The target is the alpha subunit of phenylalanyl-tRNA synthetase from Bacteroidota, or possibly one domain of it: MRKDIEIPTVEGVDIAAVLEWNEEFMQNTWYAYLFNNTDKDMEAILIVSQASGIIDGEERATGSFRHAFPKLAPKESQKIELFDEAVFQLNNHFFLTFFTDAKLHDKAFTFPANSVSEDKLIELENSDKKGVLAL

The starting design is a helical minibinder of 92 residues: RSLLLEIMENPENIDGLFDFQEEMRRLRDEFLEAESEEEKEEIATEMAILTVEAAKEFGLSFDQMRELFGYFFDPGNPIYFEILEDVWEASQ

This is the structural model for those sequences.
Amino acid sequence: MRKDIEIPTVEGVDIAAVLEWNEEFMQNTWYAYLFNNTDKDMEAILIVSQASGIIDGEERATGSFRHAFPKLAPKESQKIELFDEAVFQLNNHFFLTFFTDAKLHDKAFTFPANSVSEDKLIELENSDKKGVLAL
Amino acid sequence: RSLLLEIMENPENIDGLFDFQEEMRRLRDEFLEAESEEEKEEIATEMAILTVEAAKEFGLSFDQMRELFGYFFDPGNPIYFEILEDVWEASQ
């Protein structure tokens, strides 16, 4: 019997930086989105985002931002938050937990510093959105 | 309808769920880095303490806590499950 806790890889669940038109700002605006490309409901979704890094030799960090969503159906996406371009030069971390079939899953996502830009947009699966996938 | 969704419907529980998520993530990282069985059991005890405290905060019975959070304690390894039971009993 193995005594270690093994944490399986979560597939089909992604976070992306999506660029889309914002009618209120009258400009294209970046948002962080959660994508459920599985065939199961995601339930009790908790997301914590935070950014950190070094700018001009000095450490910088944001606070932590918390987002809770009750449910996300298969093949759907959920807007998490506005993704401010001012933080793109930092490492941006998103920590996700959720349940499927009454089992807890978690996954950590990273947008490395300077990895989010318009020239890196791709077509996103099961969506008409374009974005940059987190690692 | 899952029990965890019922917990989330009470907004007073949301910060507690995030606190649990944050601390559990830290403990799991420590567990994965641990090199000895003694260290792993100690960290599993800390995880059990956190789980029991969360369950009490949310008003859960032992069986409800086990159903929701027992996944962390791998049902195929009875030592970690015994740790969870021992911590629950000690907290009464």

The site combines a stretch of strands with the loops around them. On the target's strands, L46, V48, A68, F99 and L104 offer nonpolar surface, with polar T97 and charged R66 and D106 among them. The loops contribute E43, A44, P70 and the largely charged segment from R2 to I7. The binder lays its second helix across the strands, while its first helix meets the loops around the target's A44.

All structures and binding outcomes here are computed, not measured. Each mutant is built on the working design, the best one so far, and compared with it.

We begin with S2D. The binder's S2 sits in a loop ahead of the first helix and only grazes the target's E43. If S2D is introduced, binding is predicted to weaken. D2 finds no lasting partner, and although the binder's L5 picks up the target's A44, its F31 loses the target's I5. A likely cause is repulsion between the new negative charge and E43. The starting design stays in place.

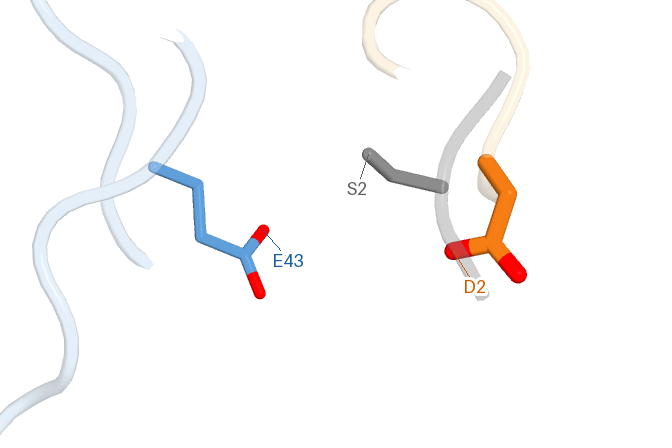
S2D beside the target's E43, with the old side chain in gray, the new one in orange and target residues in blue, as in all the close-ups. Throughout, dashed lines are the polar contacts of just the one model drawn; the discussion ignores those that don't recur across predictions.

F69W enlarges an aromatic residue in the binder's fourth helix that has no regular contact with the target. It seems from the modelling that this mutation is favorable to binding. W69 makes no regular contact either, so the interface doesn't explain the gain. The larger ring may help the binder's own helices sit together, but that is a guess. F69W joins the working design.

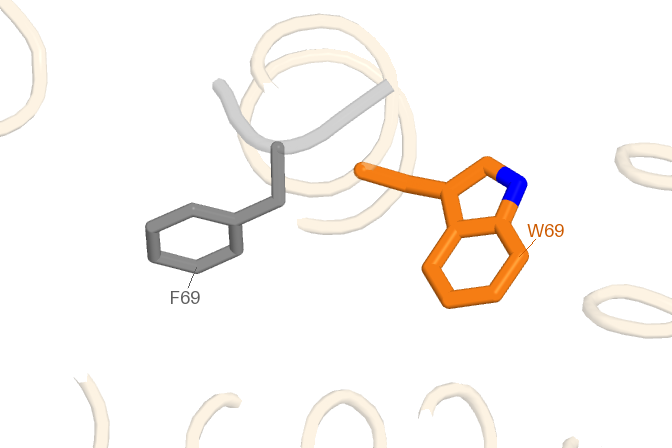
F69W, with no target residue near enough to be drawn.

F18R puts a charge in the second helix, where the binder's F18 lies against the target's L46, V48, R66, H67 and A68. Assuming the binder acquires it, the complex is expected to be far less stable. The mutant cannot be placed on the target with any confidence. Arginine probably fails on two fronts, covering a nonpolar patch poorly and bringing a positive charge up to R66. F18 stays.

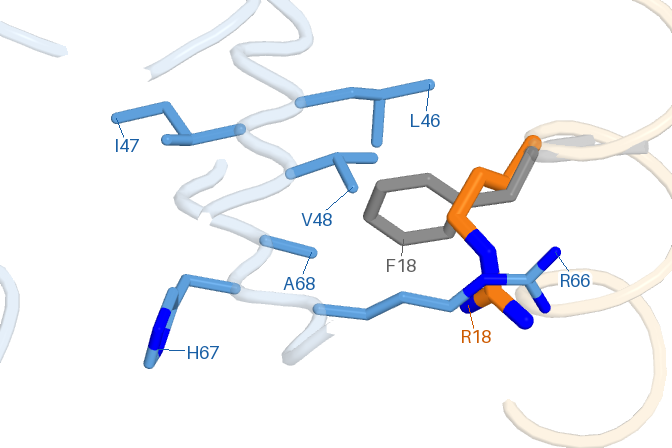
F18R laid onto the earlier design's pose, among the target's L46, V48, R66, H67 and A68.

The next mutant is S2N/W69F. The binder's S2 brushes the target's E43, while W69, which would revert to phenylalanine, has no consistent partner on the target. If the pair is introduced, predicted binding weakens. Neither new residue holds a target contact, and several others shift: the binder's Y71, for example, trades the target's F99 for a hydrogen bond to D106. Undoing the helpful tryptophan could account for the loss, so we can't say what S2N does alone. Neither mutation is kept.

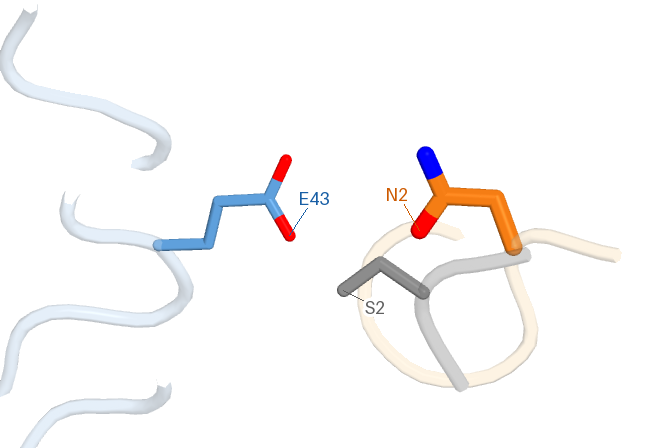
The S2N mutation of S2N/W69F, near the target's E43.

F31A removes a ring from the far end of the binder's second helix, where it rests on the target's D4 and I5. In the model, this seems inconsequential for binding. A31 just reaches I5, and the salt bridge from the binder's K40 to the target's D4 disappears. The ring apparently contributes little, perhaps because it leans on a flexible end of the target. With no gain, the working design keeps F31.

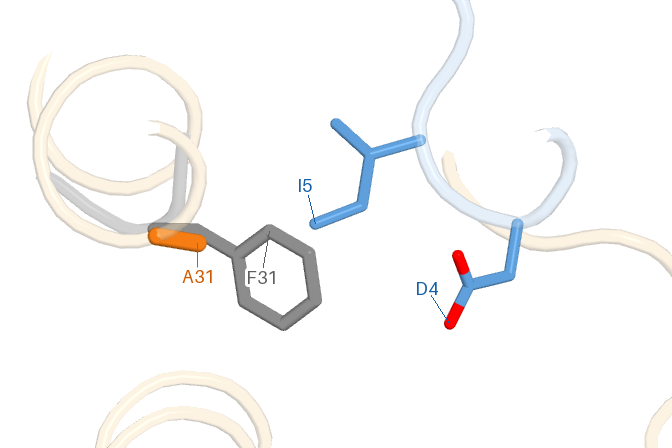
F31A next to the target's D4 and I5.

D74E lengthens an acidic side chain in the loop after the binder's fourth helix. D74 shares a backbone-to-backbone hydrogen bond with the target's D4 and sits near the similarly charged E6. Assuming the binder acquires D74E, the complex is predicted to be about as stable as before. E74 keeps the backbone bond and adds a salt bridge to the target's K103, but remains close to E6. An exposed salt bridge may be worth little, especially while that repulsion persists. The mutation is set aside.

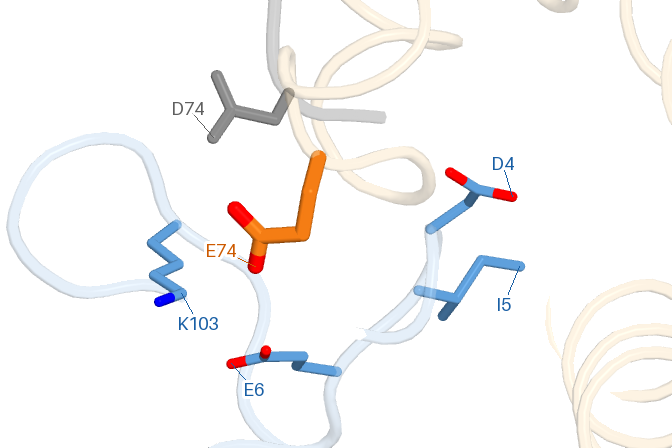
D74E with the target's D4, I5, E6 and K103.

F18T swaps the binder's ring over the target's L46, V48 and residues 66 to 68 for a small side chain with a hydroxyl. If it is introduced, binding is expected to weaken sharply. No reliable bound arrangement emerges. Threonine is uncharged, which suggests that charge is not the only hazard here: a polar group in place of nonpolar cover may be enough. The working design is unchanged.

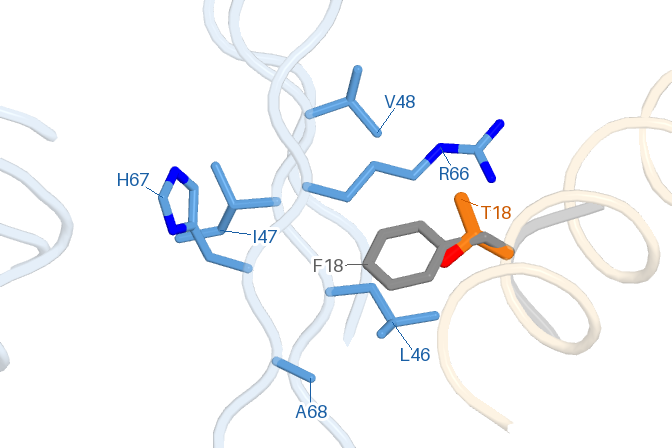
F18T against the target's L46, V48, R66, H67 and A68.

M8F sits in the binder's first helix, where methionine touches the target's A44 and L46. It seems that M8F is unfavorable to computed binding. The ring keeps those neighbors and also reaches the target's A68, F69 and P70, but the salt bridge between the binder's E22 and the target's R66 is lost. A rigid, bulky ring may nudge the binder out of its best seat. Touching more of the target is not always an advantage, and M8 stays.

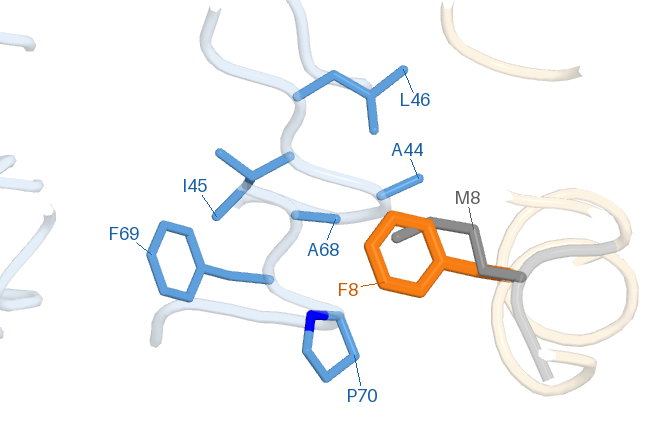
M8F among the target's A44, L46, A68, F69 and P70.

D74N turns the binder's loop aspartate into an amide of similar size. The old residue has its backbone bond to the target's D4 and its charge near E6. Assuming the binder acquires D74N, the modelled complex becomes more stable. N74 shows no persistent target contact in this structure. Elsewhere, the binder's I14 meets the target's A68, and its K40 loses the bridge to D4. Since glutamate kept the charge and gained nothing, the likely benefit is relief from repulsion beside an acidic stretch of the target. D74N is carried forward.

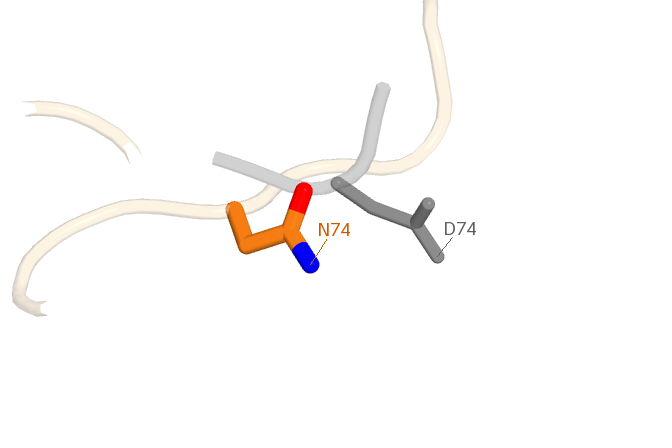
D74N, with the old binder laid onto the new pose and no target residue close enough to draw.

D15G strips the side chain from a residue early in the binder's second helix. D15 holds the target's R66 through both a salt bridge and a hydrogen bond involving the backbone. If D15G is introduced, predicted binding falls steeply. G15 makes only glancing contact with R66. Losing the charge pair probably matters, and glycine may also loosen the helix that carries F18. This mutant can't separate the two effects, and it is dropped.

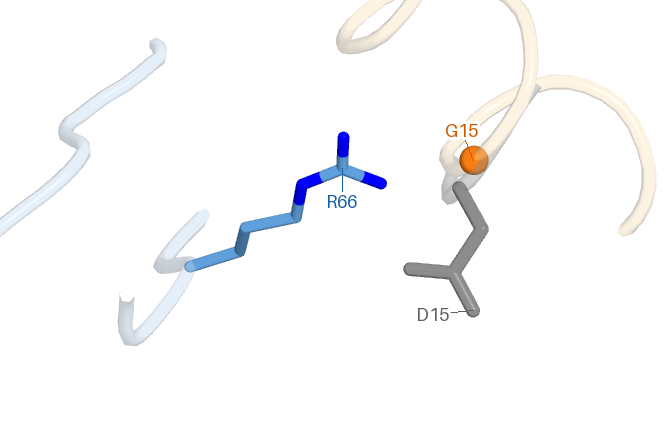
D15G opposite the target's R66.

F18Q offers a longer, neutral, polar side chain where the binder's F18 now covers the target's L46, V48, R66 and H67. The prediction is that F18Q is highly unfavorable to binding. Again the binder has no convincing position on the target. Glutamine has more reach than threonine, but burying its amide against nonpolar side chains would cost hydrogen bonds to water with little in return. F18 remains.

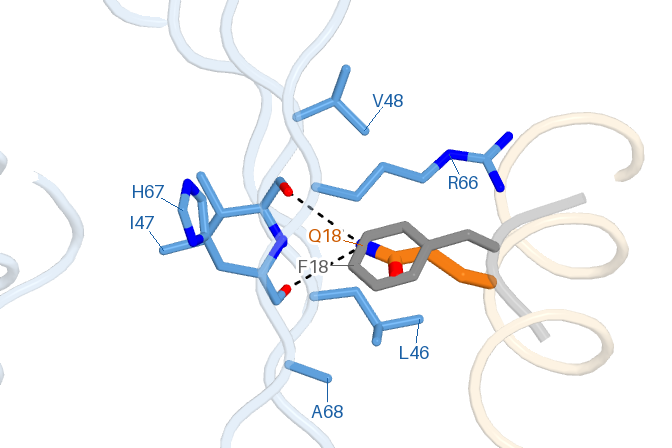
F18Q beside the target's L46, V48, R66, H67 and A68.

M8L is a conservative swap for the binder's methionine against the target's A44 and L46. Assuming the binder acquires it, the complex is expected to be less stable. L8 touches the same residues, so the contacts offer no explanation. Taken with M8F, the result hints that a slender, flexible chain fits here better than a branched or aromatic one. The working design retains M8.

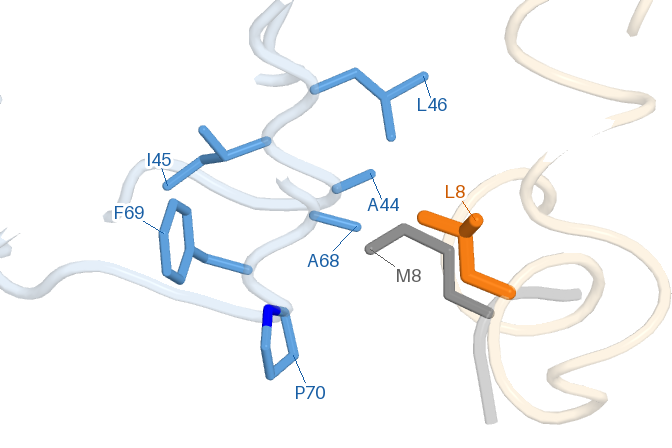
M8L near the target's A44 and L46 and their neighbors.

Q21L/R25F changes two residues a turn apart in the binder's second helix. Both hydrogen-bond to the target's T97; Q21 also rests against it, and R25 forms a salt bridge with the target's D106. If the pair is introduced, binding is predicted to improve greatly. L21 lightly touches the target's L46, T97 and L104, while F25 settles onto T97, L104 and D106. The binder's L32 also gains the target's I7, and its S2 hydrogen-bonds to E43. Covering this partly nonpolar strand surface plausibly pays more than the polar bonds did, since those compete with water. Neither mutation is tested alone, so the credit belongs to the pair, and both enter the working design.

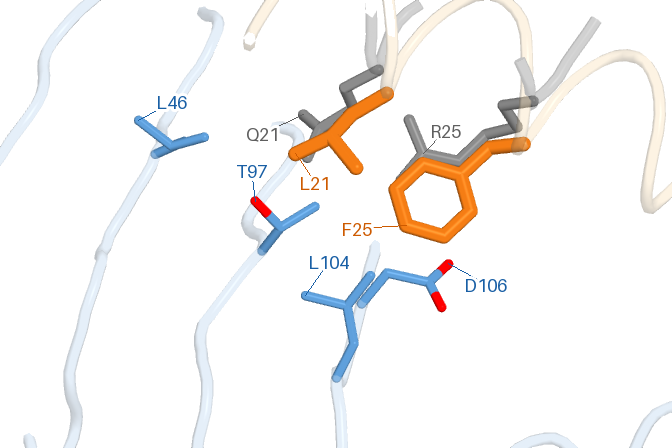
Q21L/R25F over the target's L46, T97, L104 and D106.

R28E reverses a charge one turn further along. The binder's R28 lies along the target's I5 and I7 and forms a salt bridge with D106. It seems that R28E is unfavorable to modelled binding. E28 instead contacts the target's M1 and R2, making a salt bridge with R2, while the binder's F31 and L32 lose I5 and I7. Arginine probably suits this spot because its long stem covers nonpolar residues while its tip pairs with an acid. The new bridge doesn't appear to compensate, and R28 is kept.

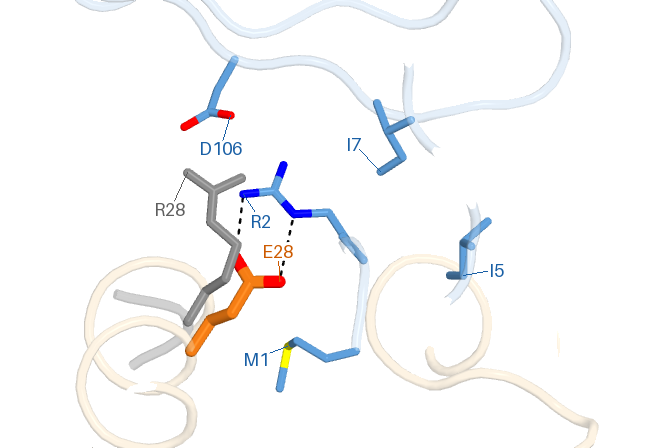
R28E with the target's M1, R2, I5, I7 and D106.

F18K/Y80F alters two separate parts of the binder: F18, over the target's L46, V48, R66 and H67, and Y80 in the fifth helix, against the target's D4. Assuming the binder acquires both, the computed complex is far less stable. The binder docks differently, with K18 against the target's F99 and F80 making no sustained contact. Lysine is the natural suspect, given how arginine fared there, but Y80F may share the blame. Neither is adopted.

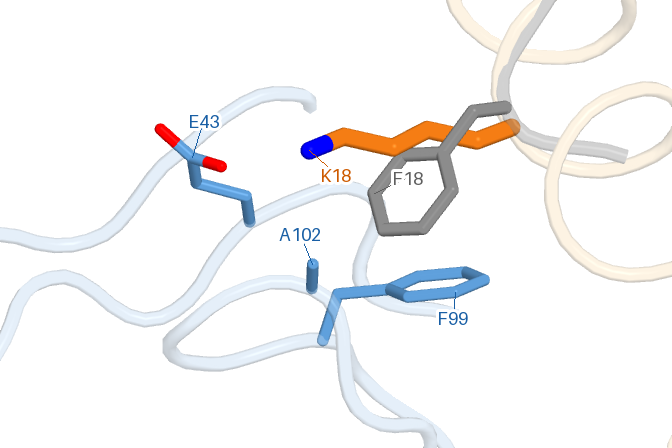
The F18K mutation of F18K/Y80F, with the old binder laid onto the new pose, near the target's E43, F99 and A102.

F18V puts a small, branched, nonpolar side chain where the binder's ring meets the target's L46, V48, R66 and H67. If it is introduced, binding is expected to stay about the same. V18 still touches L46 and R66, and the binder's I14 picks up the target's A68, though its E22 loses the bridge to R66. Valine resembles threonine in shape but lacks the hydroxyl, which suggests that nonpolar character matters more here than size. The comparison is imperfect, because this design also carries D74N and Q21L/R25F, which may cushion the change. The working design keeps F18.

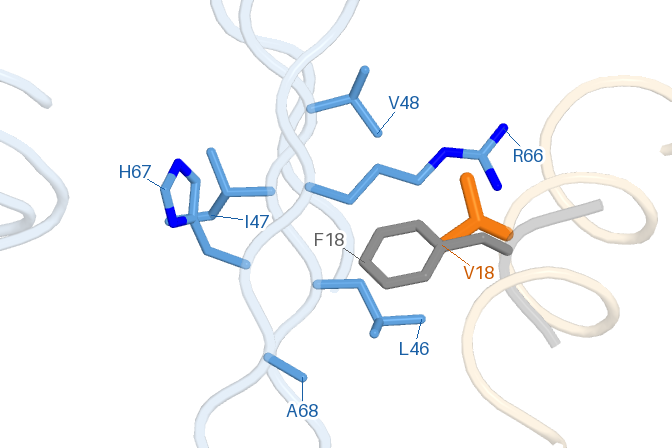
F18V facing the target's L46, V48, R66, H67 and A68.

D19T removes a charge from the binder's second helix, where D19 forms a salt bridge with the target's R66. The modelling suggests that D19T is inconsequential for binding. T19 hydrogen-bonds to R66 instead, and with the binder's D15 and E22 still paired with that arginine, the extra charge is probably dispensable. The mutation is not carried forward.

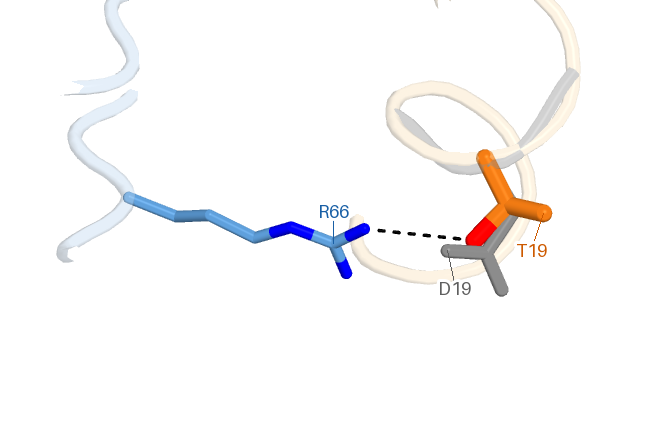
D19T beside the target's R66.

The best design overall carries Q21L/R25F/F69W/D74N. It is predicted to bind far better than the starting design, with a confidently modelled interface. In this structure, the binder's N74 hydrogen-bonds to the backbone of the target's K3 and D4. The sequence is: RSLLLEIMENPENIDGLFDFLEEMFRLRDEFLEAESEEEKEEIATEMAILTVEAAKEFGLSFDQMRELWGYFFNPGNPIYFEILEDVWEASQ

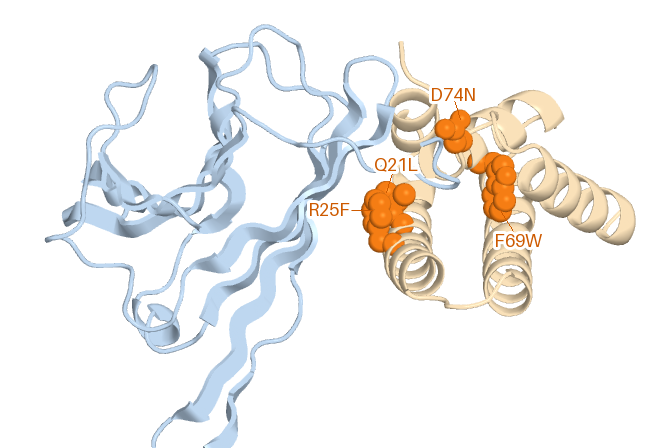
The whole final complex, with the target in pale blue, the binder in pale orange and side chains that differ from the start as orange spheres.

For this target, the predictions favor a binder whose second helix covers the strands with nonpolar side chains and has complementary charges on either side. Binder position 18 needs to be nonpolar over the target's L46: phenylalanine serves, valine is tolerated in the improved design, and every polar or charged replacement comes with a large predicted loss. Leucine at 21 and phenylalanine at 25, taken together, suit the surface around the target's T97 and L104. Flanking these, the models favor aspartate at 15 for the target's R66 and arginine at 28 for its I5, I7 and D106. Positions 19 and 31 are more forgiving.

Away from that helix, the predictions prefer methionine at binder position 8 to leucine or phenylalanine, and tryptophan at 69, for reasons the contacts don't reveal. They also favor neutral residues beside the target's acidic loops, serine at 2 near E43 and asparagine at 74 near D4 and E6. The things to avoid are polar groups at 18, glycine at 15, and acids at 2, 28 and 74.